The starting design is a 91-residue minibinder against a thioester domain-containing protein from an uncultured Clostridium sp. Its first helix lays a row of arginines along an acidic stretch of the target, while its strands and loops meet hydrophobic side chains, several on the target's N-terminal helix. Every structure and effect described here is a computed prediction, and nothing was measured.

Target sequence: MNLKKYRRLISLFILFSTLLNCTFSAYAAAKVTIPEEIIVRTSKEKIDSVQYENYTLSANKINAEGRTEVVYCLEIDQGYPSGETFTRDYKLNEEIDGIITNGYPNISFEDLNLSSEDEAYFATQIAIWSCLEGYDISKIKSRNAAMVNAIKTIYSKGMAEGKEVKYGNVEYISPNESIQRVVVVFEKLYPPQEG

Starting design: MKFYKVRIFSLGRSYKRDAKRLVRVLKRKFGDEVKNAKIKEVEFEGEKFAQIDLKLSEDLVDKIAKKPGKVEIIRIGSRLYLVEIEEEEED

Predicted structure:
């Protein structure tokens, strides 16, 4: 075996493993203890849908059993959770933090000019997917103009440089590869203050 | 016009679907220049990962990474990728 051929791959693997181990320290800055395992379920009822080019983008509400933190889908093309146990995974996506801070739960549905918390959740979910999938936000269409405006507002503010980020996320993964990854949203603490 | 060989590695337990998502995102953002991207599975020392081979113009490389000739860890969307960039002969 020609070790020089694989020297870069060995370095890549070592560096990647080091970064994975470092992501766990970021979870200590959350306002709440971030559990190693959660049980994740999806509501059976669709909240809303919008059009993006030839696709219908729809979302159901996702919840972690026994918890009140908001949960978002990371993988639009995978199946919904239906009671699986998810395990905490690594995470370094600061772009989502900006979107979450500018959407639900930080911003009320009233301030987004929407009709319900479920609509605020939906708008935020679409903004997250737009970031992760590289959607052109101007191509999102709906008969509900307030929804389109909310999605664009959340996305534009969340992607802005220099924005203060008050919320973070922790990724969770199912052992079933057909089930989407999710994030649990948490409010950040800047260096915990000892009283 | 200057072109670069770009190799992107997706690692971890969801490496295959992360690679598929990356290619989909890149095609959406950069169009035809990346439409022929191919994903292949690679194994090294018992670990499986995905490799994506691309040939990109200098302008597109600058949007993905900062310097040719090095291996970098970059974030694209919600995932981390290892990127190797190698300068190619002028087209």
């Amino acid at each position: 075996m020609n070790l020089k051929k694989y020297r870069r791959l060995i370095s890549l693997f070592i560096l990647f493993s080091t970064l994975l181990n470092c992501t766990f320290s970021a979870y200590a800055a959350a306002k709440v203890t971030i559990p190693e395992e959660i049980i994740v379920r999806t509501s059976k009822e669709k909240i809303d849908s919008v059009q993006y080019e030839n696709y219908t983008l729809s979302a159901n509400k996702i919840n972690a059993e026994g918890r009140t933190e908001v949960v978002y889908c990371l993988e639009i093309d995978q199946g919904y959770p239906s009671g699986e146990t998810f395990t905490r995974d690594y995470k370094l996506n600061e772009e989502i933090d900006g979107i979450i801070t500018n959407g639900y739960p930080n911003i009320s549905f009233e301030d987004l000019n929407l009709s319900s918390e479920d609509e605020a959740y939906f708008a935020t979910q679409i903004a997250i997917w737009s970031c992760l999938e590289g959607y052109d936000i101007s191509k999102i269409k709906s008969r509900n103009a307030a929804m389109v405006n909310a999605i664009k507002t959340i996305y534009s503010k969340g992607m802005a440089e220099g924005k203060e980020v008050k919320y973070g996320n922790v990724e969770y993964i199912s052992p079933n590869e057909s089930i989407q990854r999710v994030v649990v949203v948490f409010e950040k603490l800047y260096p915990p203050q000892e009283g | 016009m200057k072109f670069y060989k770009v190799r992107i590695f997706s690692l971890g337990r969801s490496y295959k679907r992360d690679a598929k998502r990356l290619v989909r995102v890149l095609k959406r953002k950069f169009g035809d220049e990346v439409k022929n991207a191919k994903i292949k599975e690679v194994e090294f020392e018992g670990e499986k990962f995905a490799q994506i081979d691309l040939k990109l113009s200098e302008d597109l490389v600058d949007k993905i990474a900062k310097k040719p000739g090095k291996v970098e860890i970059i974030r694209i969307g919600s995932r981390l990728y290892l990127v190797e960039i190698e300068e190619e002969e002028e087209d």

Each round is compared with the incumbent, the best design so far. Target residues are marked as such, and all others belong to the binder.

## Round 1

With p.Val25Leu + p.Arg79Met, predicted affinity falls. In the starting design, Val25 in the first helix rests against target Glu133, while Arg79 in the fifth strand hydrogen-bonds to target Tyr90 and pairs with target Glu171. Methionine cannot keep that salt bridge, but the variant has no reliable pose, and either substitution could be responsible.

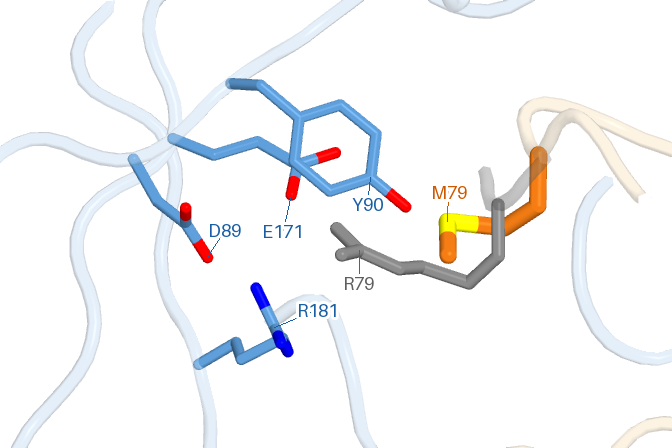
p.Arg79Met overlaid on the earlier pose near target Tyr90, Glu171 and Arg181, with the old side chain gray, the new one orange and target residues blue. Here and below, any dashes link polar atoms that lie close in one sampled model; only those that persist from model to model count as bonds in the text.

## Round 2

The pair p.Arg17Ala + p.Arg24Tyr is disfavored by the calculation. Both arginines project from the first helix, Arg17 toward target Glu75 and Arg24 toward target Asp77 and Glu133. Removing two positive charges opposite this acidic surface may explain why the binder cannot be placed with confidence.

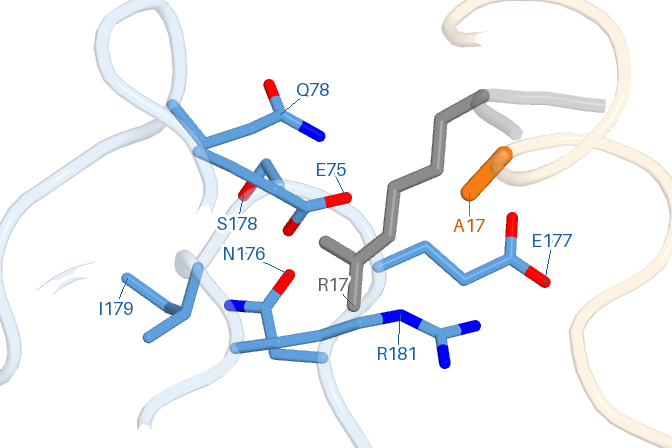
p.Arg17Ala near target Glu75, Glu177 and Ile179.

## Round 3

For p.Arg21Lys, computed binding goes down. Arg21, midway along the helix, forms a salt bridge with target Glu75 and a hydrogen bond to the backbone of target Leu74. Lysine keeps the charge, yet the pose becomes uncertain, suggesting that arginine's reach or its several hydrogen-bond donors matter.

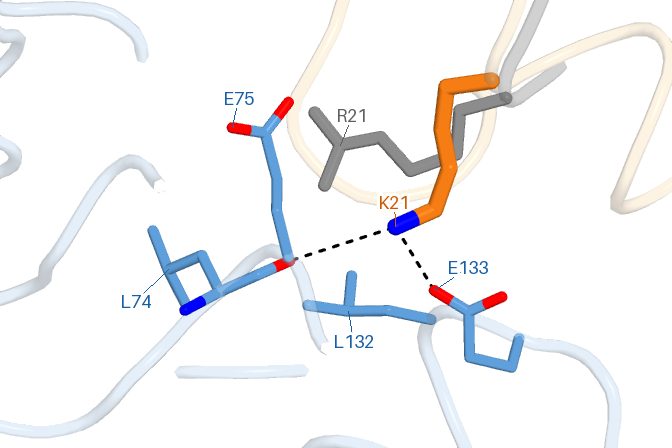
p.Arg21Lys near target Leu74 and Glu75.

## Round 4

The p.Arg17Phe variant is inferior by the score. Besides pairing with target Glu75, Arg17 lies against target Glu177 and hydrogen-bonds to the backbone of target Ile179. A phenyl ring can make neither polar interaction, which probably accounts for the lack of a dependable pose.

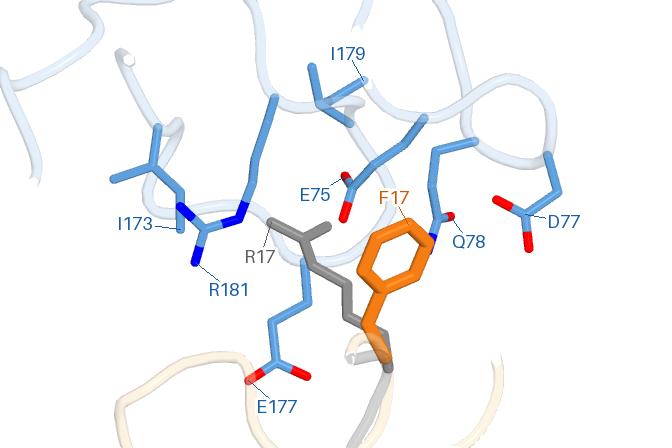
p.Arg17Phe overlaid on the earlier pose near target Glu75, Glu177 and Ile179.

## Round 5

Predicted affinity falls with p.Arg21His + p.Glu84Asn, and no clear binding mode emerges. Histidine is shorter than arginine and mostly neutral, a poor partner for target Glu75. Glu84, in the fifth strand, has no stable target contact here, so position 21 is the likelier cause, though the two are not separated.

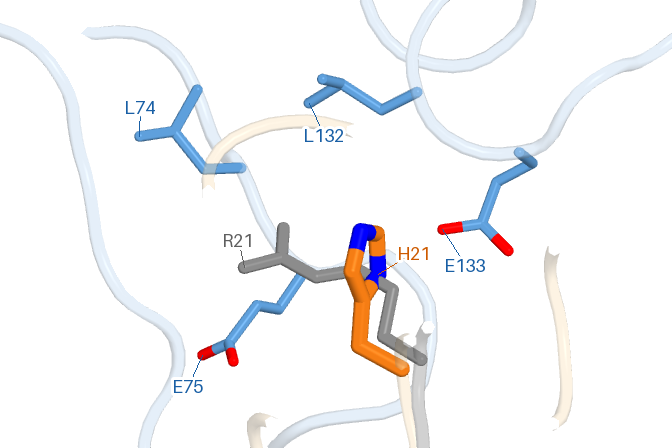
p.Arg21His near target Leu74 and Glu75.

## Round 6

With p.Ser14Tyr, computed binding goes up sharply. Ser14, in the loop before the first helix, offers one hydrogen bond to target Arg181. Tyrosine instead packs against target Ile173 and Arg181 and hydrogen-bonds to the backbone of target Ser174. The ring plausibly covers surface that serine cannot reach, outweighing a lost salt bridge between Arg13 and target Asp89. This variant becomes the incumbent.

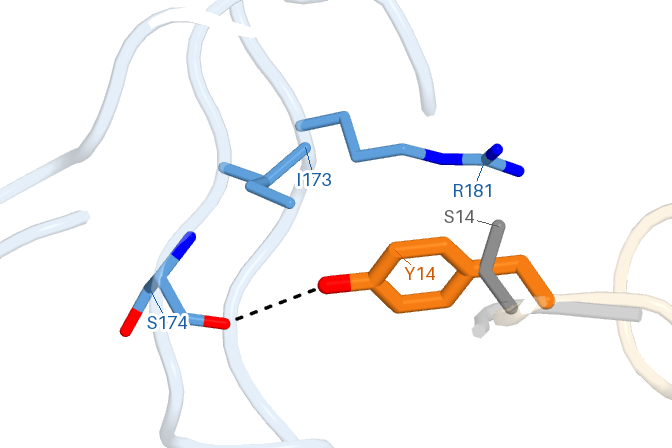
p.Ser14Tyr beside target Ile173, Ser174 and Arg181.

## Round 7

The calculation strongly disfavors p.Asp18Gln. In the incumbent, Asp18 of the first helix forms a salt bridge with target Arg181, and with neutral glutamine the pose is no longer trustworthy. The acid may also offset the repulsion between that target arginine and nearby Arg17.

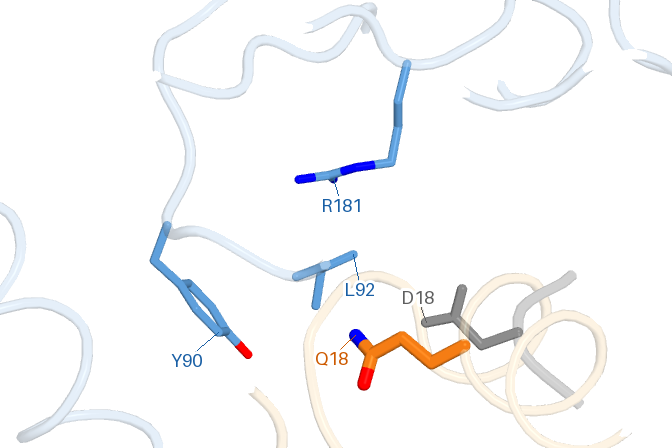
p.Asp18Gln near target Tyr90, Leu92 and Arg181.

## Round 8

The charge reversal p.Glu45Lys is inferior by the score. Glu45, in a loop after the second strand, pairs with target Arg7 on the N-terminal helix. Lysine finds no lasting partner and the binder shifts, consistent with replacing an attraction by a repulsion.

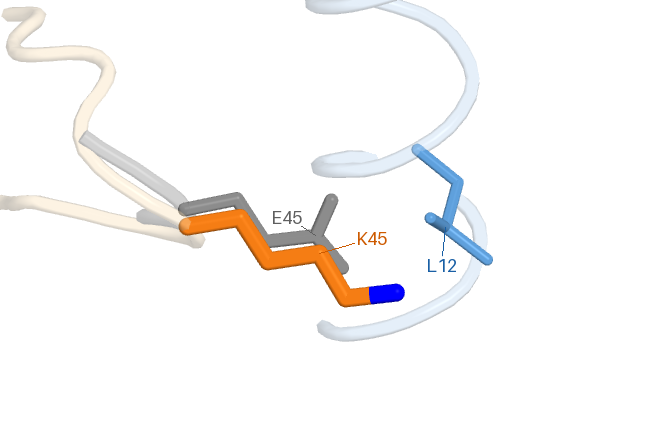
p.Glu45Lys near target Leu12, with the old binder overlaid on the new pose.

## Round 9

On p.Arg24His, predicted affinity falls steeply. Arg24 bridges target Asp77 and Glu133, whereas histidine holds no consistent contact, presumably lacking both the length and the charge. Tyr14 also slips off target Arg181 toward target Pro175 and Glu177.

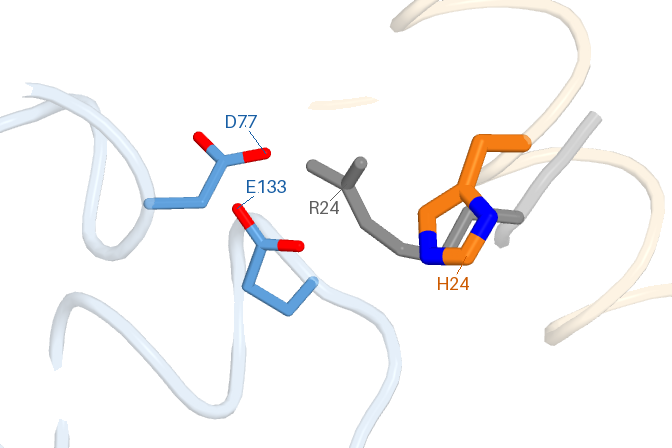
p.Arg24His near target Asp77 and Glu133.

## Round 10

Computed binding goes down a long way with p.Arg17Leu + p.Tyr81Trp. Leucine only grazes the site where Arg17 pairs with target Glu75 and hydrogen-bonds to target Gln78 and the backbones of target Glu177 and Ile179. Either ring at position 81, in the fifth strand, scarcely reaches target Phe13. The lost polar network is the probable cause, although tryptophan is not tested alone.

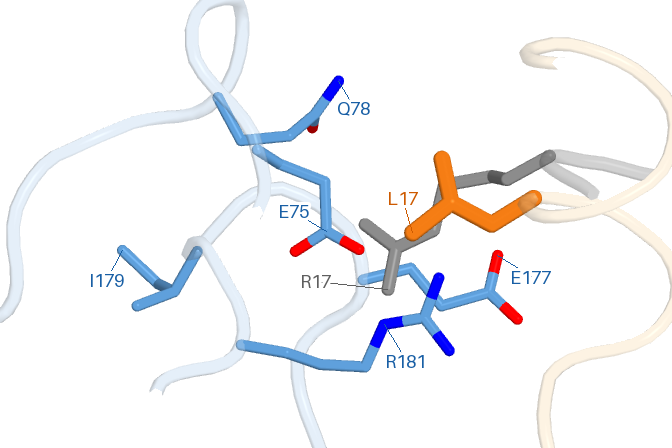
p.Arg17Leu near target Glu75, Gln78, Glu177 and Ile179.

## Round 11

The p.Phe44Val variant is superior by the score. In the second strand, Phe44 lies against target Leu3 and Arg7, while valine meets target Tyr6. Phe49 also gains contact with that tyrosine, and Gly77 gains a backbone hydrogen bond to target Glu95. The smaller, strand-friendly side chain may let the sheet seat better against the target helix. Val44 is carried forward.

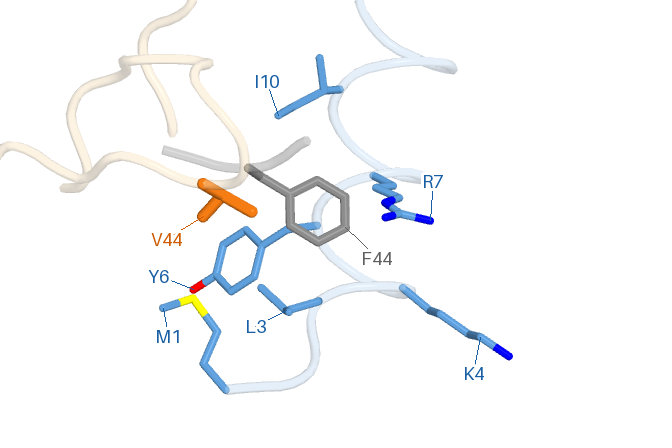
p.Phe44Val beside target Leu3, Tyr6 and Arg7.

## Round 12

Together, p.Arg17Glu + p.Asp18Asn are heavily disfavored by the calculation, leaving no credible pose. Glutamate would put a negative charge opposite target Glu75, and asparagine gives up the salt bridge with target Arg181. Earlier rounds suggest that either could hurt.

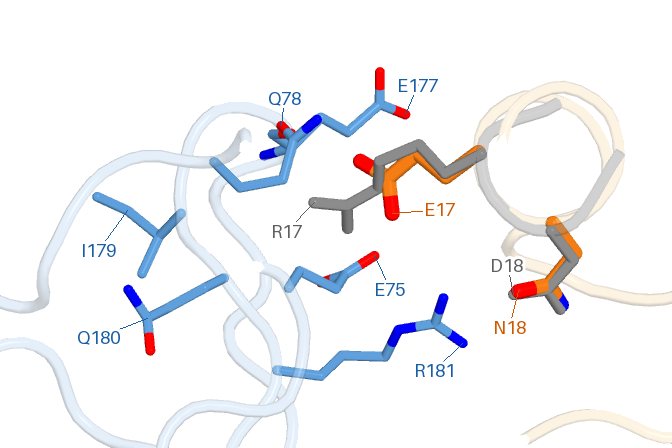
p.Arg17Glu + p.Asp18Asn overlaid on the earlier pose near target Glu75, Gln78 and Arg181.

## Round 13

With p.Arg24Tyr on its own, predicted affinity falls markedly. Tyrosine just brushes target Glu133 and replaces neither of Arg24's salt bridges. As with histidine, Tyr14 leaves target Arg181. A new pairing of Arg21 with target Asp77 evidently does not compensate, and position 24 appears to need a long, charged side chain.

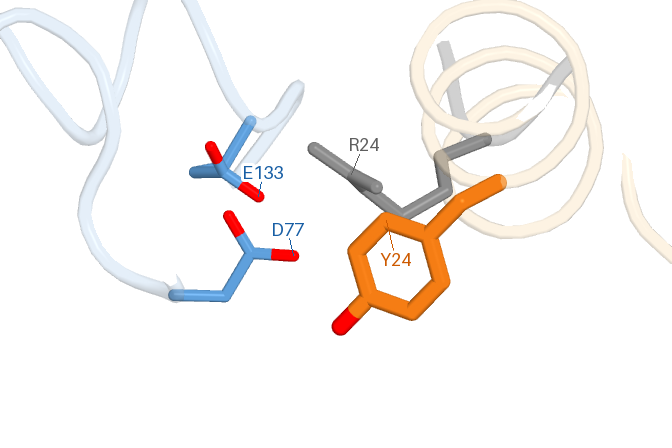
p.Arg24Tyr near target Asp77 and Glu133.

## Round 14

The calculation favors p.Val71Leu + p.Gly77Ala, both in loops. Leu71 keeps valine's contact with target Leu9. Ala77 trades glycine's backbone hydrogen bond to target Glu95 for packing against target Leu132, and Arg21 moves from the backbone of target Leu74 to that same leucine. This round cannot apportion the gain, and both substitutions enter the incumbent.

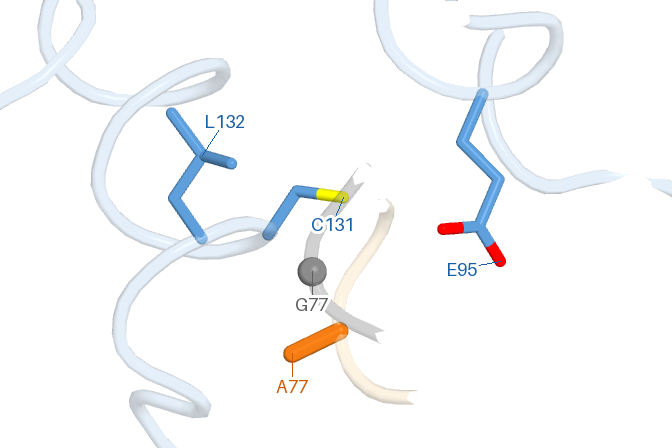
p.Gly77Ala beside target Glu95, Cys131 and Leu132.

## Round 15

After p.Glu47Ile, computed binding is essentially unchanged, and the incumbent stays. Glu47, in the third strand, touches target Ile10, while isoleucine makes no persistent contact despite being hydrophobic. The original contact seems to contribute little.

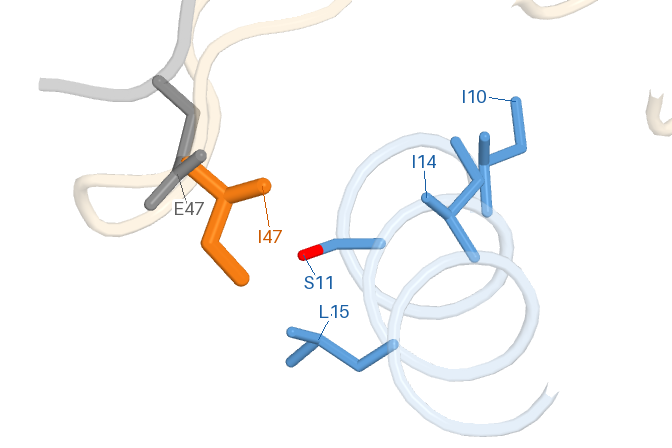
p.Glu47Ile near target Ile10 and Ile14.

## Round 16

Predicted affinity falls for p.Ile73Asp. Ile73, in the fourth strand, packs against target Phe16, a contact that aspartate loses. A short, charged side chain is probably ill suited to this nonpolar face. Arg21 also loses its packing against target Leu132.

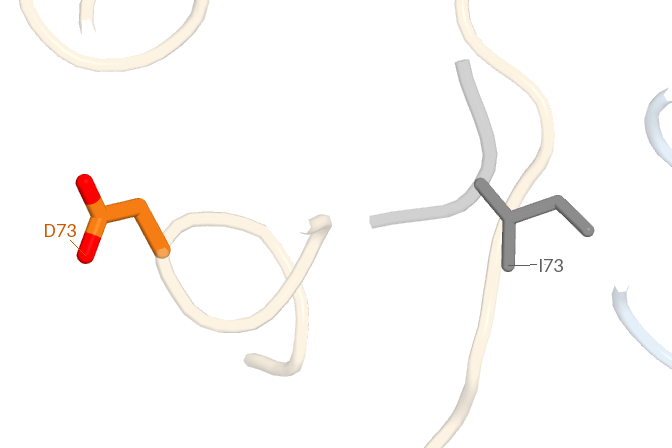
p.Ile73Asp, with the old binder overlaid on the new pose and no target residue close enough to draw.

## Round 17

The p.Phe49Tyr variant is about level with the incumbent by the score and is not kept. Both rings pack from the third strand against target Tyr6, and the added hydroxyl gains no new interaction.

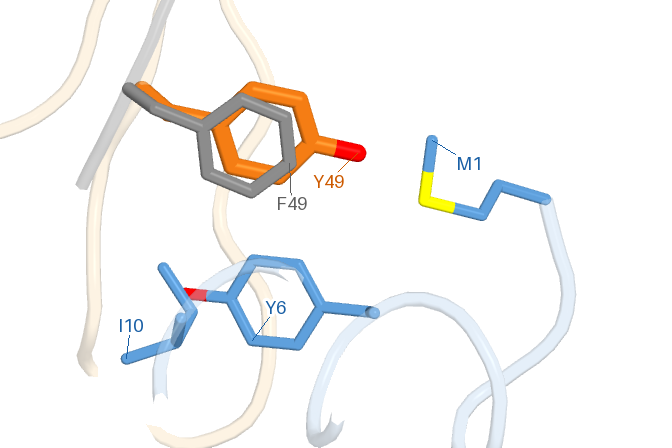
p.Phe49Tyr beside target Tyr6 and Ile10.

## Round 18

With the reversion p.Ala77Gly, computed binding goes down. Glycine hardly reaches target Leu132, and Arg21 leaves that residue for the backbone of target Leu74. Because Leu71 remains, this isolates a benefit of alanine, whose methyl group may both add packing and steady the loop.

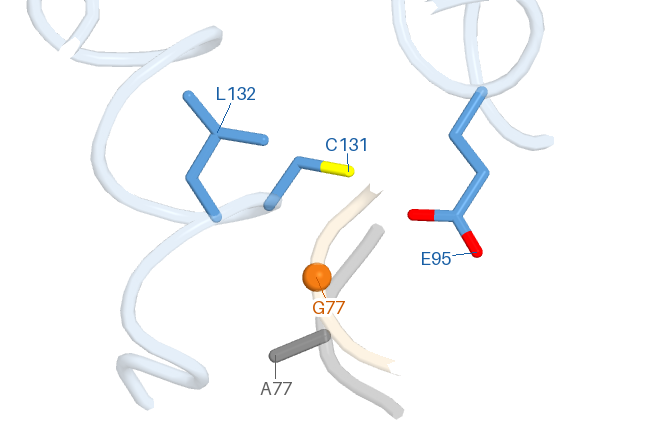
p.Ala77Gly near target Glu95 and Leu132.

## The final design

The best design overall comes from round 14 and carries p.Ser14Tyr + p.Phe44Val + p.Val71Leu + p.Gly77Ala. It is far superior to the start by the score, and its interface is predicted with confidence.

Final sequence: MKFYKVRIFSLGRYYKRDAKRLVRVLKRKFGDEVKNAKIKEVEVEGEKFAQIDLKLSEDLVDKIAKKPGKLEIIRIASRLYLVEIEEEEED

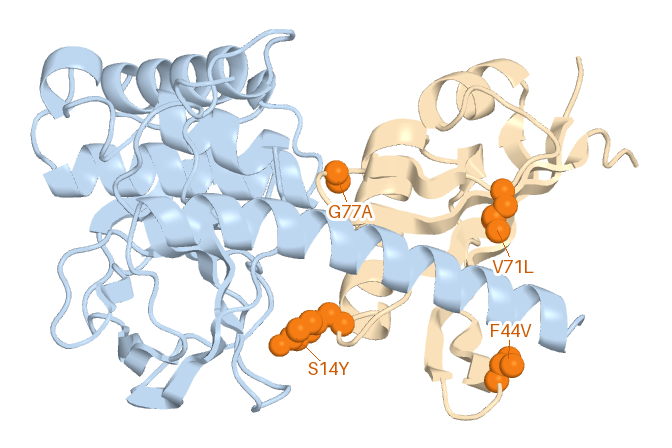
The whole final complex, with the target pale blue, the binder pale orange and the side chains that differ from the start as orange spheres.

## What the target wants

The predictions favor a first helix with closely matched charges: Arg17 for target Glu75 and nearby backbone, Arg24 for target Asp77 and Glu133, and Asp18 for target Arg181. Arg21 is preferred even over lysine, although it was varied only before it settled against target Leu132. An acidic residue at position 45 suits target Arg7.

Around these charges, the calculation rewards packing of the appropriate size: tyrosine at 14 against target Ile173 and Arg181, alanine at 77 against target Leu132, valine at 44 against target Tyr6, and hydrophobic Ile73 against target Phe16. Positions 47 and 49 tolerate the substitutions tried, and Leu71's own contribution is unresolved.

To preserve predicted affinity, avoid neutralizing or reversing the paired charges, replacing the helix arginines with aromatic or aliphatic residues, introducing an acid at 73, or trimming 77 to glycine.